# Nanobody replacements against tRNA pseudouridine synthase A

The target was tRNA pseudouridine synthase A from Acidobacteriota, possibly a single domain of it.

Target sequence: MTRPYFLRCAYVGSGFSGFQIQTTLRSVQGELWRALRAFDPDAPMPQGTGRTDAGVHARAQGVLVQLARDWDPYRLLAAFNAHLERDVRIMKAQAAPEAFFPRAHAVAKRYVYRIQEGPAEDPFLRPFRWHVHGAAPLDRAAMARAASALVGLHDFSTFRHHECAASSTVKRVHAVRLEGEGPSLDLVFEGNRFLMHMVRIMAGTLVEVGKGRIPAGEMPAILAARDRRRAGITAPPHGLCLEEVWYQARWGVGEPSPWPEEEGLS

Starting nanobody, numbered sequentially like the target: QVQLVESGGGLVQAGGSLRLSCAASGSISSIYYTGWYRQAPGKERELVAAIFVIDGSTYYADSVKGRFTISRDNAKNTVYLQMNSLKPEDTAVYYCAAELSNGYDEYWGQGTQVTVSS

In silico complex, binder last:
Amino acid sequence: MTRPYFLRCAYVGSGFSGFQIQTTLRSVQGELWRALRAFDPDAPMPQGTGRTDAGVHARAQGVLVQLARDWDPYRLLAAFNAHLERDVRIMKAQAAPEAFFPRAHAVAKRYVYRIQEGPAEDPFLRPFRWHVHGAAPLDRAAMARAASALVGLHDFSTFRHHECAASSTVKRVHAVRLEGEGPSLDLVFEGNRFLMHMVRIMAGTLVEVGKGRIPAGEMPAILAARDRRRAGITAPPHGLCLEEVWYQARWGVGEPSPWPEEEGLS
Amino acid sequence: QVQLVESGGGLVQAGGSLRLSCAASGSISSIYYTGWYRQAPGKERELVAAIFVIDGSTYYADSVKGRFTISRDNAKNTVYLQMNSLKPEDTAVYYCAAELSNGYDEYWGQGTQVTVSS
Repeated sequence: MTRPYFLRCAYVGSGFSGFQIQTTLRSVQGELWRALRAFDPDAPMPQGTGRTDAGVHARAQGVLVQLARDWDPYRLLAAFNAHLERDVRIMKAQAAPEAFFPRAHAVAKRYVYRIQEGPAEDPFLRPFRWHVHGAAPLDRAAMARAASALVGLHDFSTFRHHECAASSTVKRVHAVRLEGEGPSLDLVFEGNRFLMHMVRIMAGTLVEVGKGRIPAGEMPAILAARDRRRAGITAPPHGLCLEEVWYQARWGVGEPSPWPEEEGLS
Repeated sequence: QVQLVESGGGLVQAGGSLRLSCAASGSISSIYYTGWYRQAPGKERELVAAIFVIDGSTYYADSVKGRFTISRDNAKNTVYLQMNSLKPEDTAVYYCAAELSNGYDEYWGQGTQVTVSS
């Protein structure tokens, strides 16, 4: 008999080939499993809520682990972290219901794409911000207008990687917000599920709007085109962070969701 | 591309058994997990059971734990749901879903009806 625990996991993605084990390259899931097996040798693979691409960061990846014995959550957190390298950490731990399954029970996610403007890249910000070089500041009002067209239930084929094998390209985006002052700009994306590279492609496209290369009023037509070539470049992974995942309230894990459950089933 | 085909549904008396099959075809080498979901009329779709390819670990909903068993036949690329001690509450359309190792979206079958009469 195993005992399930829900973990809030943070990581600096630059040292990882992504969240999920796919190859022998270093992955977040692989490091979590190795650390877990150091104190629970027969533990099954930790189960994440969703993949993050290589180089993408997280503050709040949700991870389910199955343990051979009862743990005080604070002691479990300490045991895990004692076996982890410094670029990945368990930030919170709690008991989870036995039937909890993170991939099926997630309701929504928040991603933040971080940008730094200006003529020179700030060396203190470069690990976590995409430096967008330009003679003029990004037109944030135009970007906000374009971003509003991305909100809702849509076919997001325009914003997916060509290798994406998803059976449905219909997703719900709850919000796309611009935040920040001065040279710092944060693009906040909240939605039920996202296609491969979708947030990064949306971020790259919004930057092209901000540069005046794509008119803000074109975003509805770009979305409707269902053609990746109408979108901008895929923004670099180091600017992207998974900031929060919300689950169905009945499971009692994580933070309360600001969004309705069962939205955007496709 | 992955295609999933469910079979094995039907009408059964309470206390009976059925075995559902989910046959996968296409680009199946990167399937990360396969799950069975069900949807009763007027109800939300719910996860019933899942099996992971890499370590064979399984998950079950509380309502079916001890009665249902998920298993995988790697040679046939087929996942089974053995349903024992069936109850009228198990009446639903059962869907097979698979997620690839890229972790973004699931492929879904068209569903198979299970009806449990009292």

All structures and binding outcomes here were computed, and none was measured.

## S101->H/D105->Y

In the binder's CDR3, S101 made a backbone hydrogen bond to target Q20, and D105 lay against target A166. Replacing both with aromatic residues was predicted to be severely damaging. No reliable binding mode emerged, so the starting design stayed. The rings may have crowded the loop, though neither was tested alone.

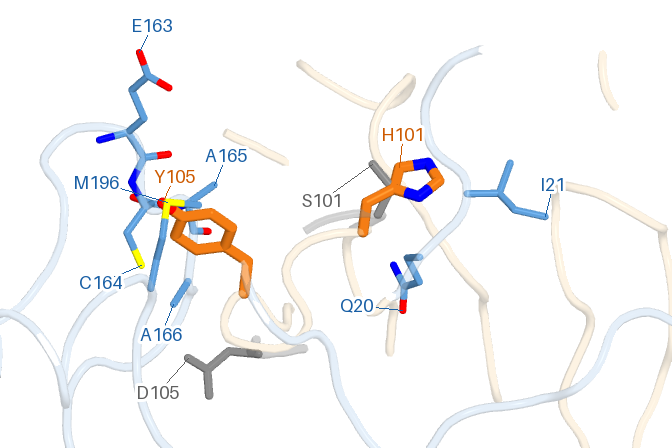
S101->H/D105->Y overlaid on the earlier pose near target Q20 and A166, with old side chains gray, new ones orange and target residues blue. Each close-up shows one of several predicted models, with close polar atoms joined by dashes; the discussion ignores those that don't recur across predictions.

## I54->L/Y107->H

Binder I54, in CDR2, touched target I21 and M45. Y107, in CDR3, touched target A165 and S167 and hydrogen-bonded to the A165 backbone. The mutant scored above the starting design and became the best design so far.

L54 kept the same hydrophobic partners, while H107 retained the hydrogen bond and the S167 contact. Binder S101 and N102 found new hydrogen bonds to target R51 and E163, respectively. A resettled CDR3 may have helped, but neither replacement can be credited separately.

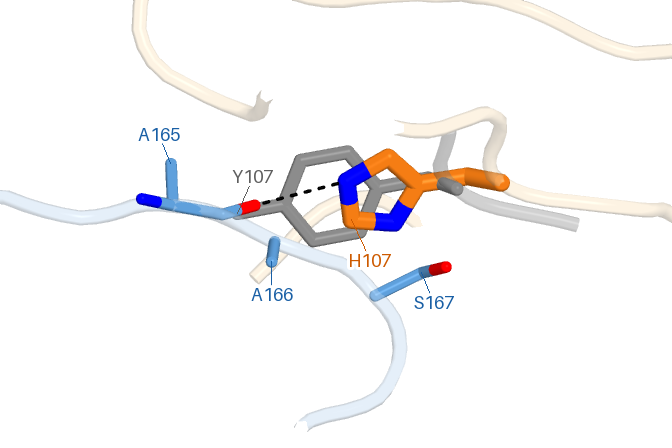
Y107->H beside target A165, A166 and S167.

## Y104->I

The CDR3 residue Y104 rested against target R51, L195 and M196 and hydrogen-bonded to target D53. Computed binding fell sharply with isoleucine, and the mutant was dropped. Its placement was uncertain; this version of the loop may have relied on the tyrosine's reach and hydroxyl.

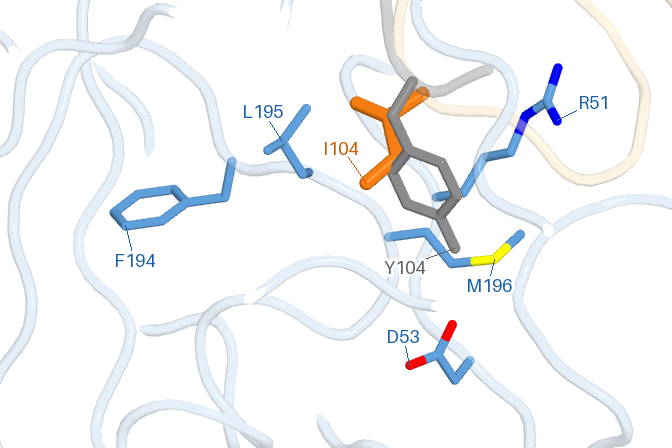
Y104->I near target R51, D53, L195 and M196.

## L100->H

Binder L100, also in CDR3, hydrogen-bonded to target R51 through its backbone. The histidine mutant was predicted to bind more weakly and was not kept. H100 only grazed target Q20, and binder N102 lost its bonds to target E163 and A165, suggesting that the loop had shifted unfavorably.

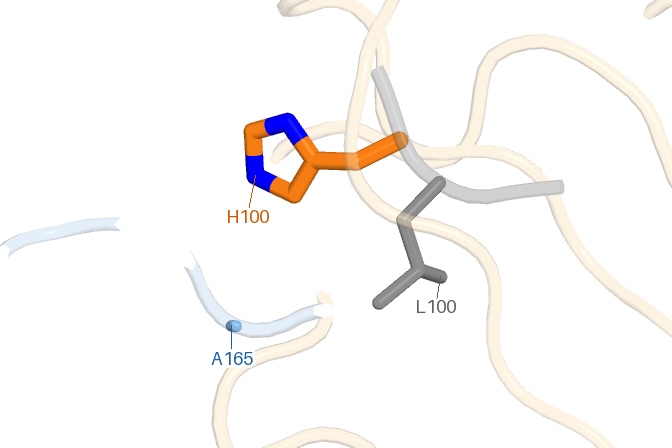
L100->H with target A165.

## G103->H

G103 in CDR3 shared a backbone hydrogen bond with target A166. With histidine there, the mutant scored below the best design so far and was set aside. H103 reached target M196 and bonded to R51 through its backbone, while binder N102 lost target E163. The loop may have needed glycine's conformational freedom.

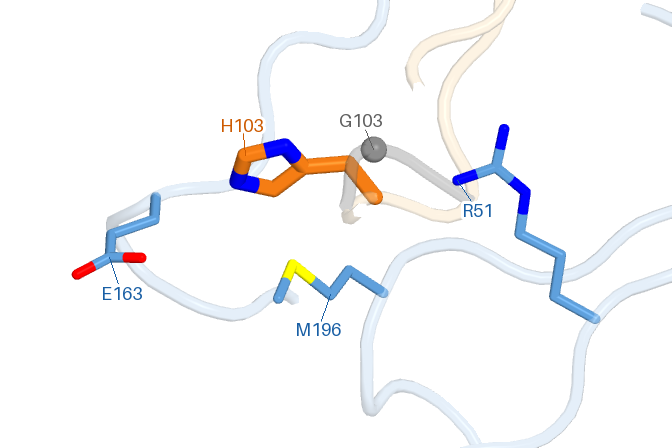
G103->H near target R51, E163 and M196, with the old binder overlaid on the new pose.

## Y33->E

Binder Y33, in CDR1, lay against target F101 and R103. Glutamate was predicted to be highly damaging and was rejected. No dependable complex was obtained. Although an acid could pair with arginine, it probably could not replace the ring's broad contact surface.

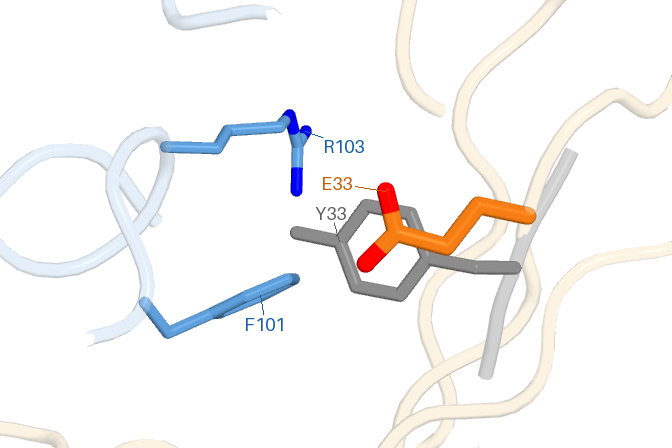
Y33->E beside target F101 and R103.

## L54->A/D105->T

Binder L54 covered target I21 and M45. D105 by now touched target A166, hydrogen-bonded to S167 and S168, and formed a salt bridge with K171. Computed binding dropped steeply, and the pair was discarded. The model could not place the mutant reliably. Lost hydrophobic bulk, lost charge or both could have been responsible.

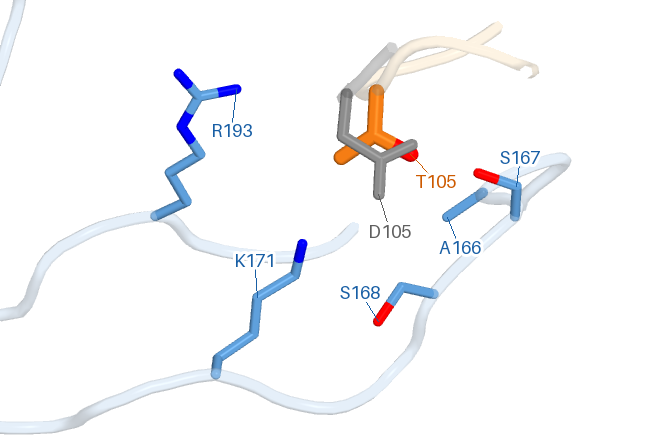
D105->T near target A166, S167, S168 and K171.

## D55->M

D55 in CDR2 touched target W33 and M45 and hydrogen-bonded to the M45 backbone. The methionine mutant scored far below the best design so far and was not retained. Its binding mode was unresolved. Despite the hydrophobic neighbors, the site likely favored a short hydrogen-bond acceptor.

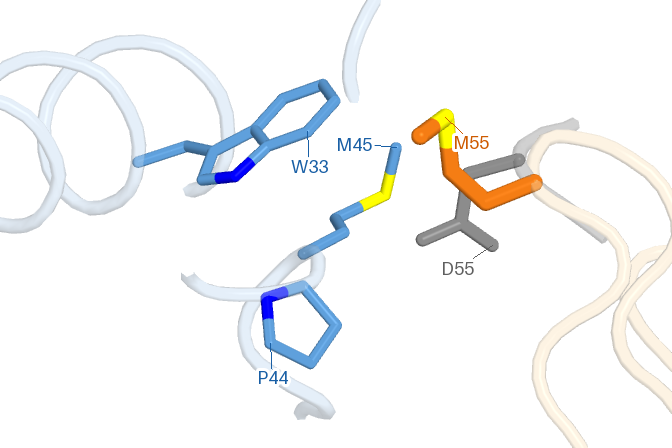
D55->M beside target W33, P44 and M45.

## Y33->K

Binder Y33, which contacted target F101 and R103, was next replaced with lysine. This was predicted to be very damaging, so tyrosine stayed. The complex was again uncertain. With both charges disfavored, losing the aromatic ring was the likely common cause.

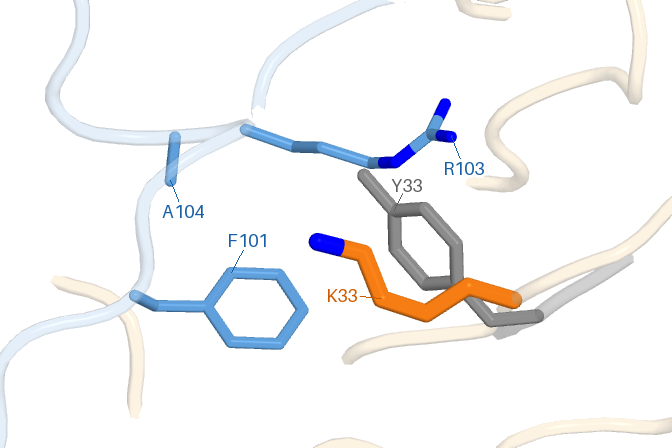
Y33->K overlaid on the earlier pose near target F101, R103 and A104.

## Y32->L/A50->V

Y32 in CDR1 touched target Q20, M45 and R103 and hydrogen-bonded to Q29 and Q47. A50 in CDR2 sat against target F101. The mutant was predicted to bind much more weakly and was dropped. It had no trustworthy pose. Leucine could not supply tyrosine's side-chain hydrogen bonds, and valine may have crowded F101, but these effects were not separated.

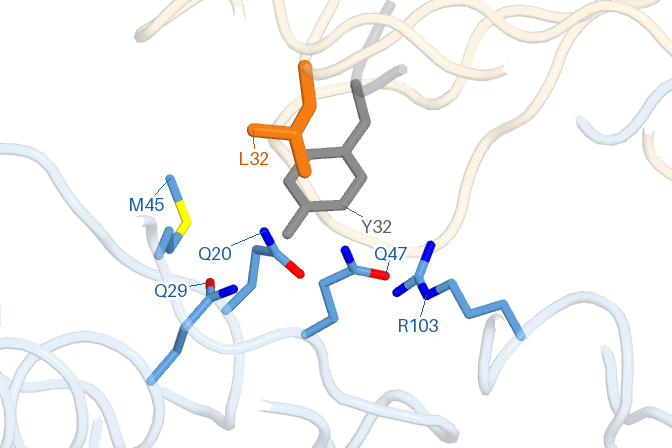
Y32->L among target Q20, Q29, M45, Q47 and R103.

## F52->W/D55->L

In CDR2, F52 contacted target M45, Q47 and F101, while D55 touched target W33 and bonded to the M45 backbone. Computed binding went far down, and neither replacement was kept. No convincing complex formed in the model. Removing aspartate might have sufficed, as with D55->M, leaving tryptophan's effect unknown.

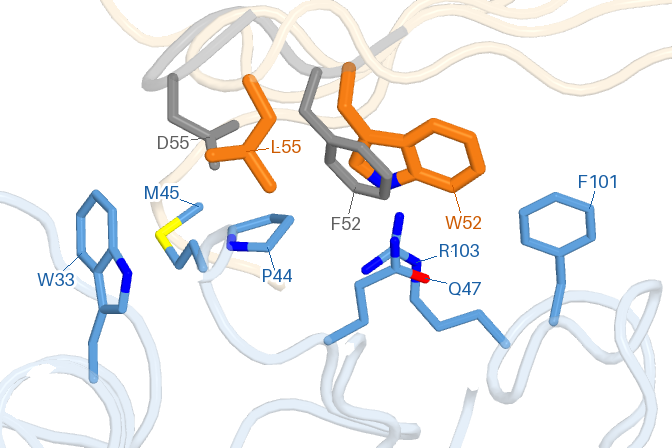
F52->W/D55->L near target W33, M45, Q47 and F101.

## N102->L

N102 in CDR3 hydrogen-bonded to the backbones of target E163 and A165. Leucine was predicted to be advantageous, and this mutant became the best design so far.

L102 occupied a different site, against target G48, T49, G50 and R103, with backbone hydrogen bonds to Q20 and R51. Binder L100 also gained a backbone bond to target Q20. Burying a nonpolar side chain against the target's glycine-rich loop probably anchored this arrangement.

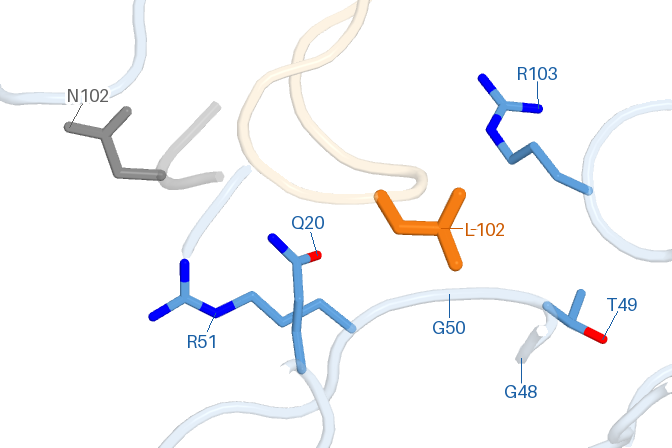
N102->L near target Q20, G48 to R51 and R103, with the old binder overlaid on the new pose.

## L102->D

The binder's new L102, nestled against target G48 to G50 and R103, was replaced with aspartate. The mutant scored far lower, so leucine remained. D102 merely brushed target Q22, R51, A165 and M196. A new salt bridge from binder E99 to target R51 evidently did not compensate, supporting a preference for a hydrophobic anchor.

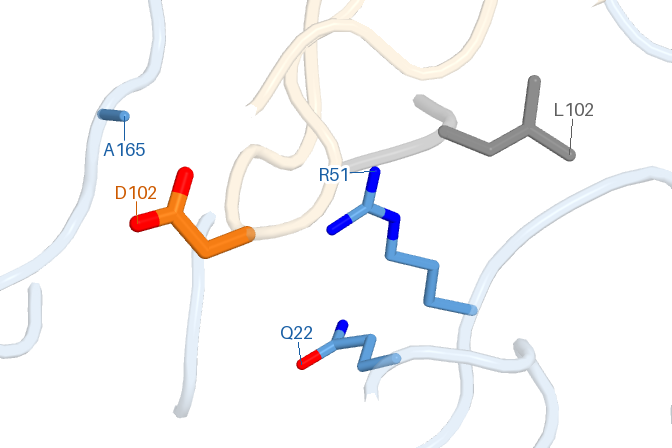
L102->D near target Q22, R51 and A165, with the old binder overlaid on the new pose.

## G103->S

Binder G103 now made only glancing contact with target R103 and F194. Serine was predicted to weaken binding and was not adopted. S103 touched target A165 and made a backbone bond to R51, but binder L100 lost its bond to target Q20. As with histidine, adding a side chain seemed to disturb the loop.

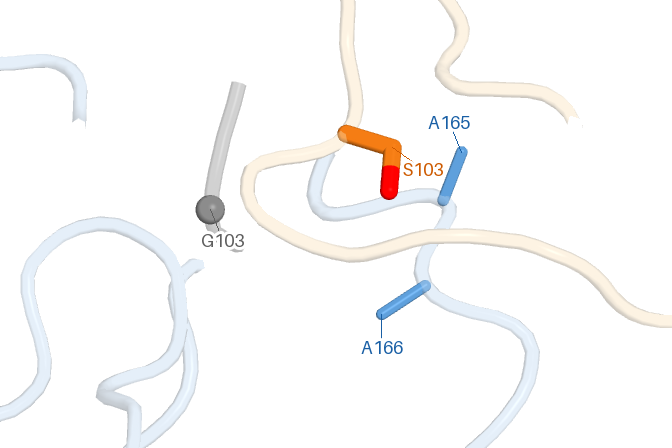
G103->S near target A165 and A166, with the old binder overlaid on the new pose.

## S101->N

Binder S101 hydrogen-bonded to target R51 at this stage. The asparagine mutant was predicted to bind more tightly and took over as the best design so far. N101 kept that bond, added one to target Q22, and touched R51 and M196. The longer amide could apparently bridge polar partners that serine could not span.

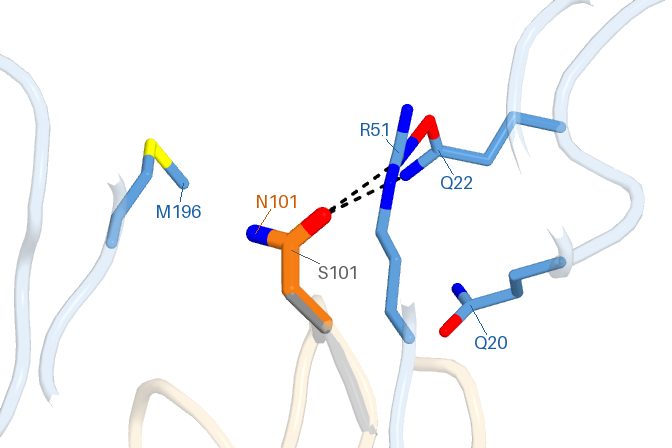
S101->N among target Q20, Q22, R51 and M196.

## Y59->I/Y104->I

Y59 in CDR2 touched target A99 and F101 and bonded to the A99 backbone. Y104 in CDR3 contacted target R51, D53, L195 and M196, with hydrogen bonds to R51 and D53. Computed binding went up, and both replacements were carried forward.

I59 retained only target F101 and I104 only M196, while binder Y33 and S57 gained contacts with target F101 and P44, respectively. The contacts did not clearly explain the improvement. Y104->I alone had been severely damaging earlier, so the remodelled CDR3 or the accompanying Y59->I may have changed its effect.

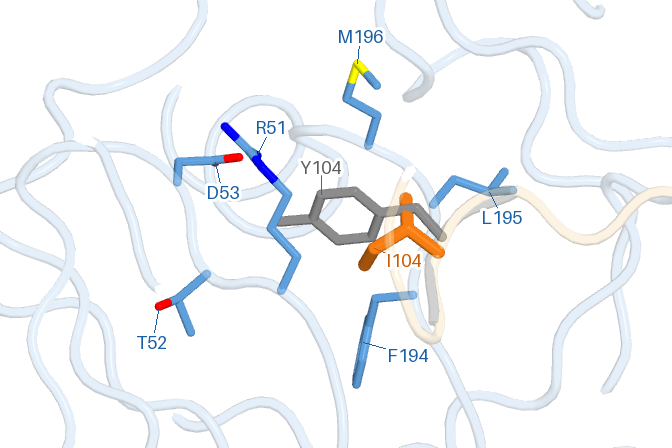
Y104->I near target R51, D53, L195 and M196.

## L100->I/I104->M

In CDR3, L100 made a backbone bond to target Q20, and I104 touched target M196. The pair was predicted to be tolerated, scoring about level with the best design so far, which was retained. I100 preserved the bond and M104 additionally reached target R51, but binder E106 lost a salt bridge with target R193. Gains and losses may have cancelled.

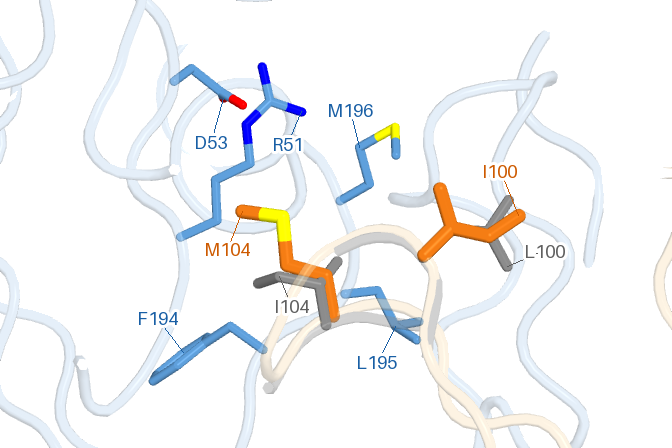
L100->I/I104->M near target R51, L195 and M196.

## Final design

The best design overall carried I54->L/Y59->I/S101->N/N102->L/Y104->I/Y107->H. It scored far above the start, with a confidently predicted interface.

Final sequence: QVQLVESGGGLVQAGGSLRLSCAASGSISSIYYTGWYRQAPGKERELVAAIFVLDGSTIYADSVKGRFTISRDNAKNTVYLQMNSLKPEDTAVYYCAAELNLGIDEHWGQGTQVTVSS

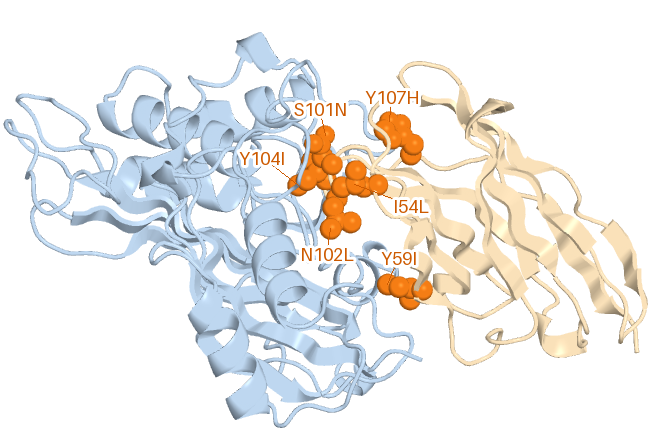
The final complex, with the target pale blue, the binder pale orange and side chains that differ from the start as orange spheres.

## What the predictions favor

In CDR3, the predictions favored leucine at binder 102 against target G48 to G50, asparagine at 101 bridging target Q22 and R51, and glycine at 103. Aliphatic residues suited 100. Position 104, beside target M196, accepted isoleucine or methionine only in the later designs. Binder E99 and E106 supplied acids for target R103, with E106 also reaching K171 and R193, though neither was varied.

Elsewhere, the modelled interface rested on aromatic Y33 and F52 around target F101, Y32 bonding to target Q29 and Q47, a hydrophobic 54 against target I21 and M45, and D55 at the M45 backbone.

The predictions argued against charge at binder 33, aspartate at 102, histidine at 100, side chains at 103 and hydrophobic residues at 55. Replacing Y32, A50, F52 or D105 also looked risky, but these were changed only in pairs.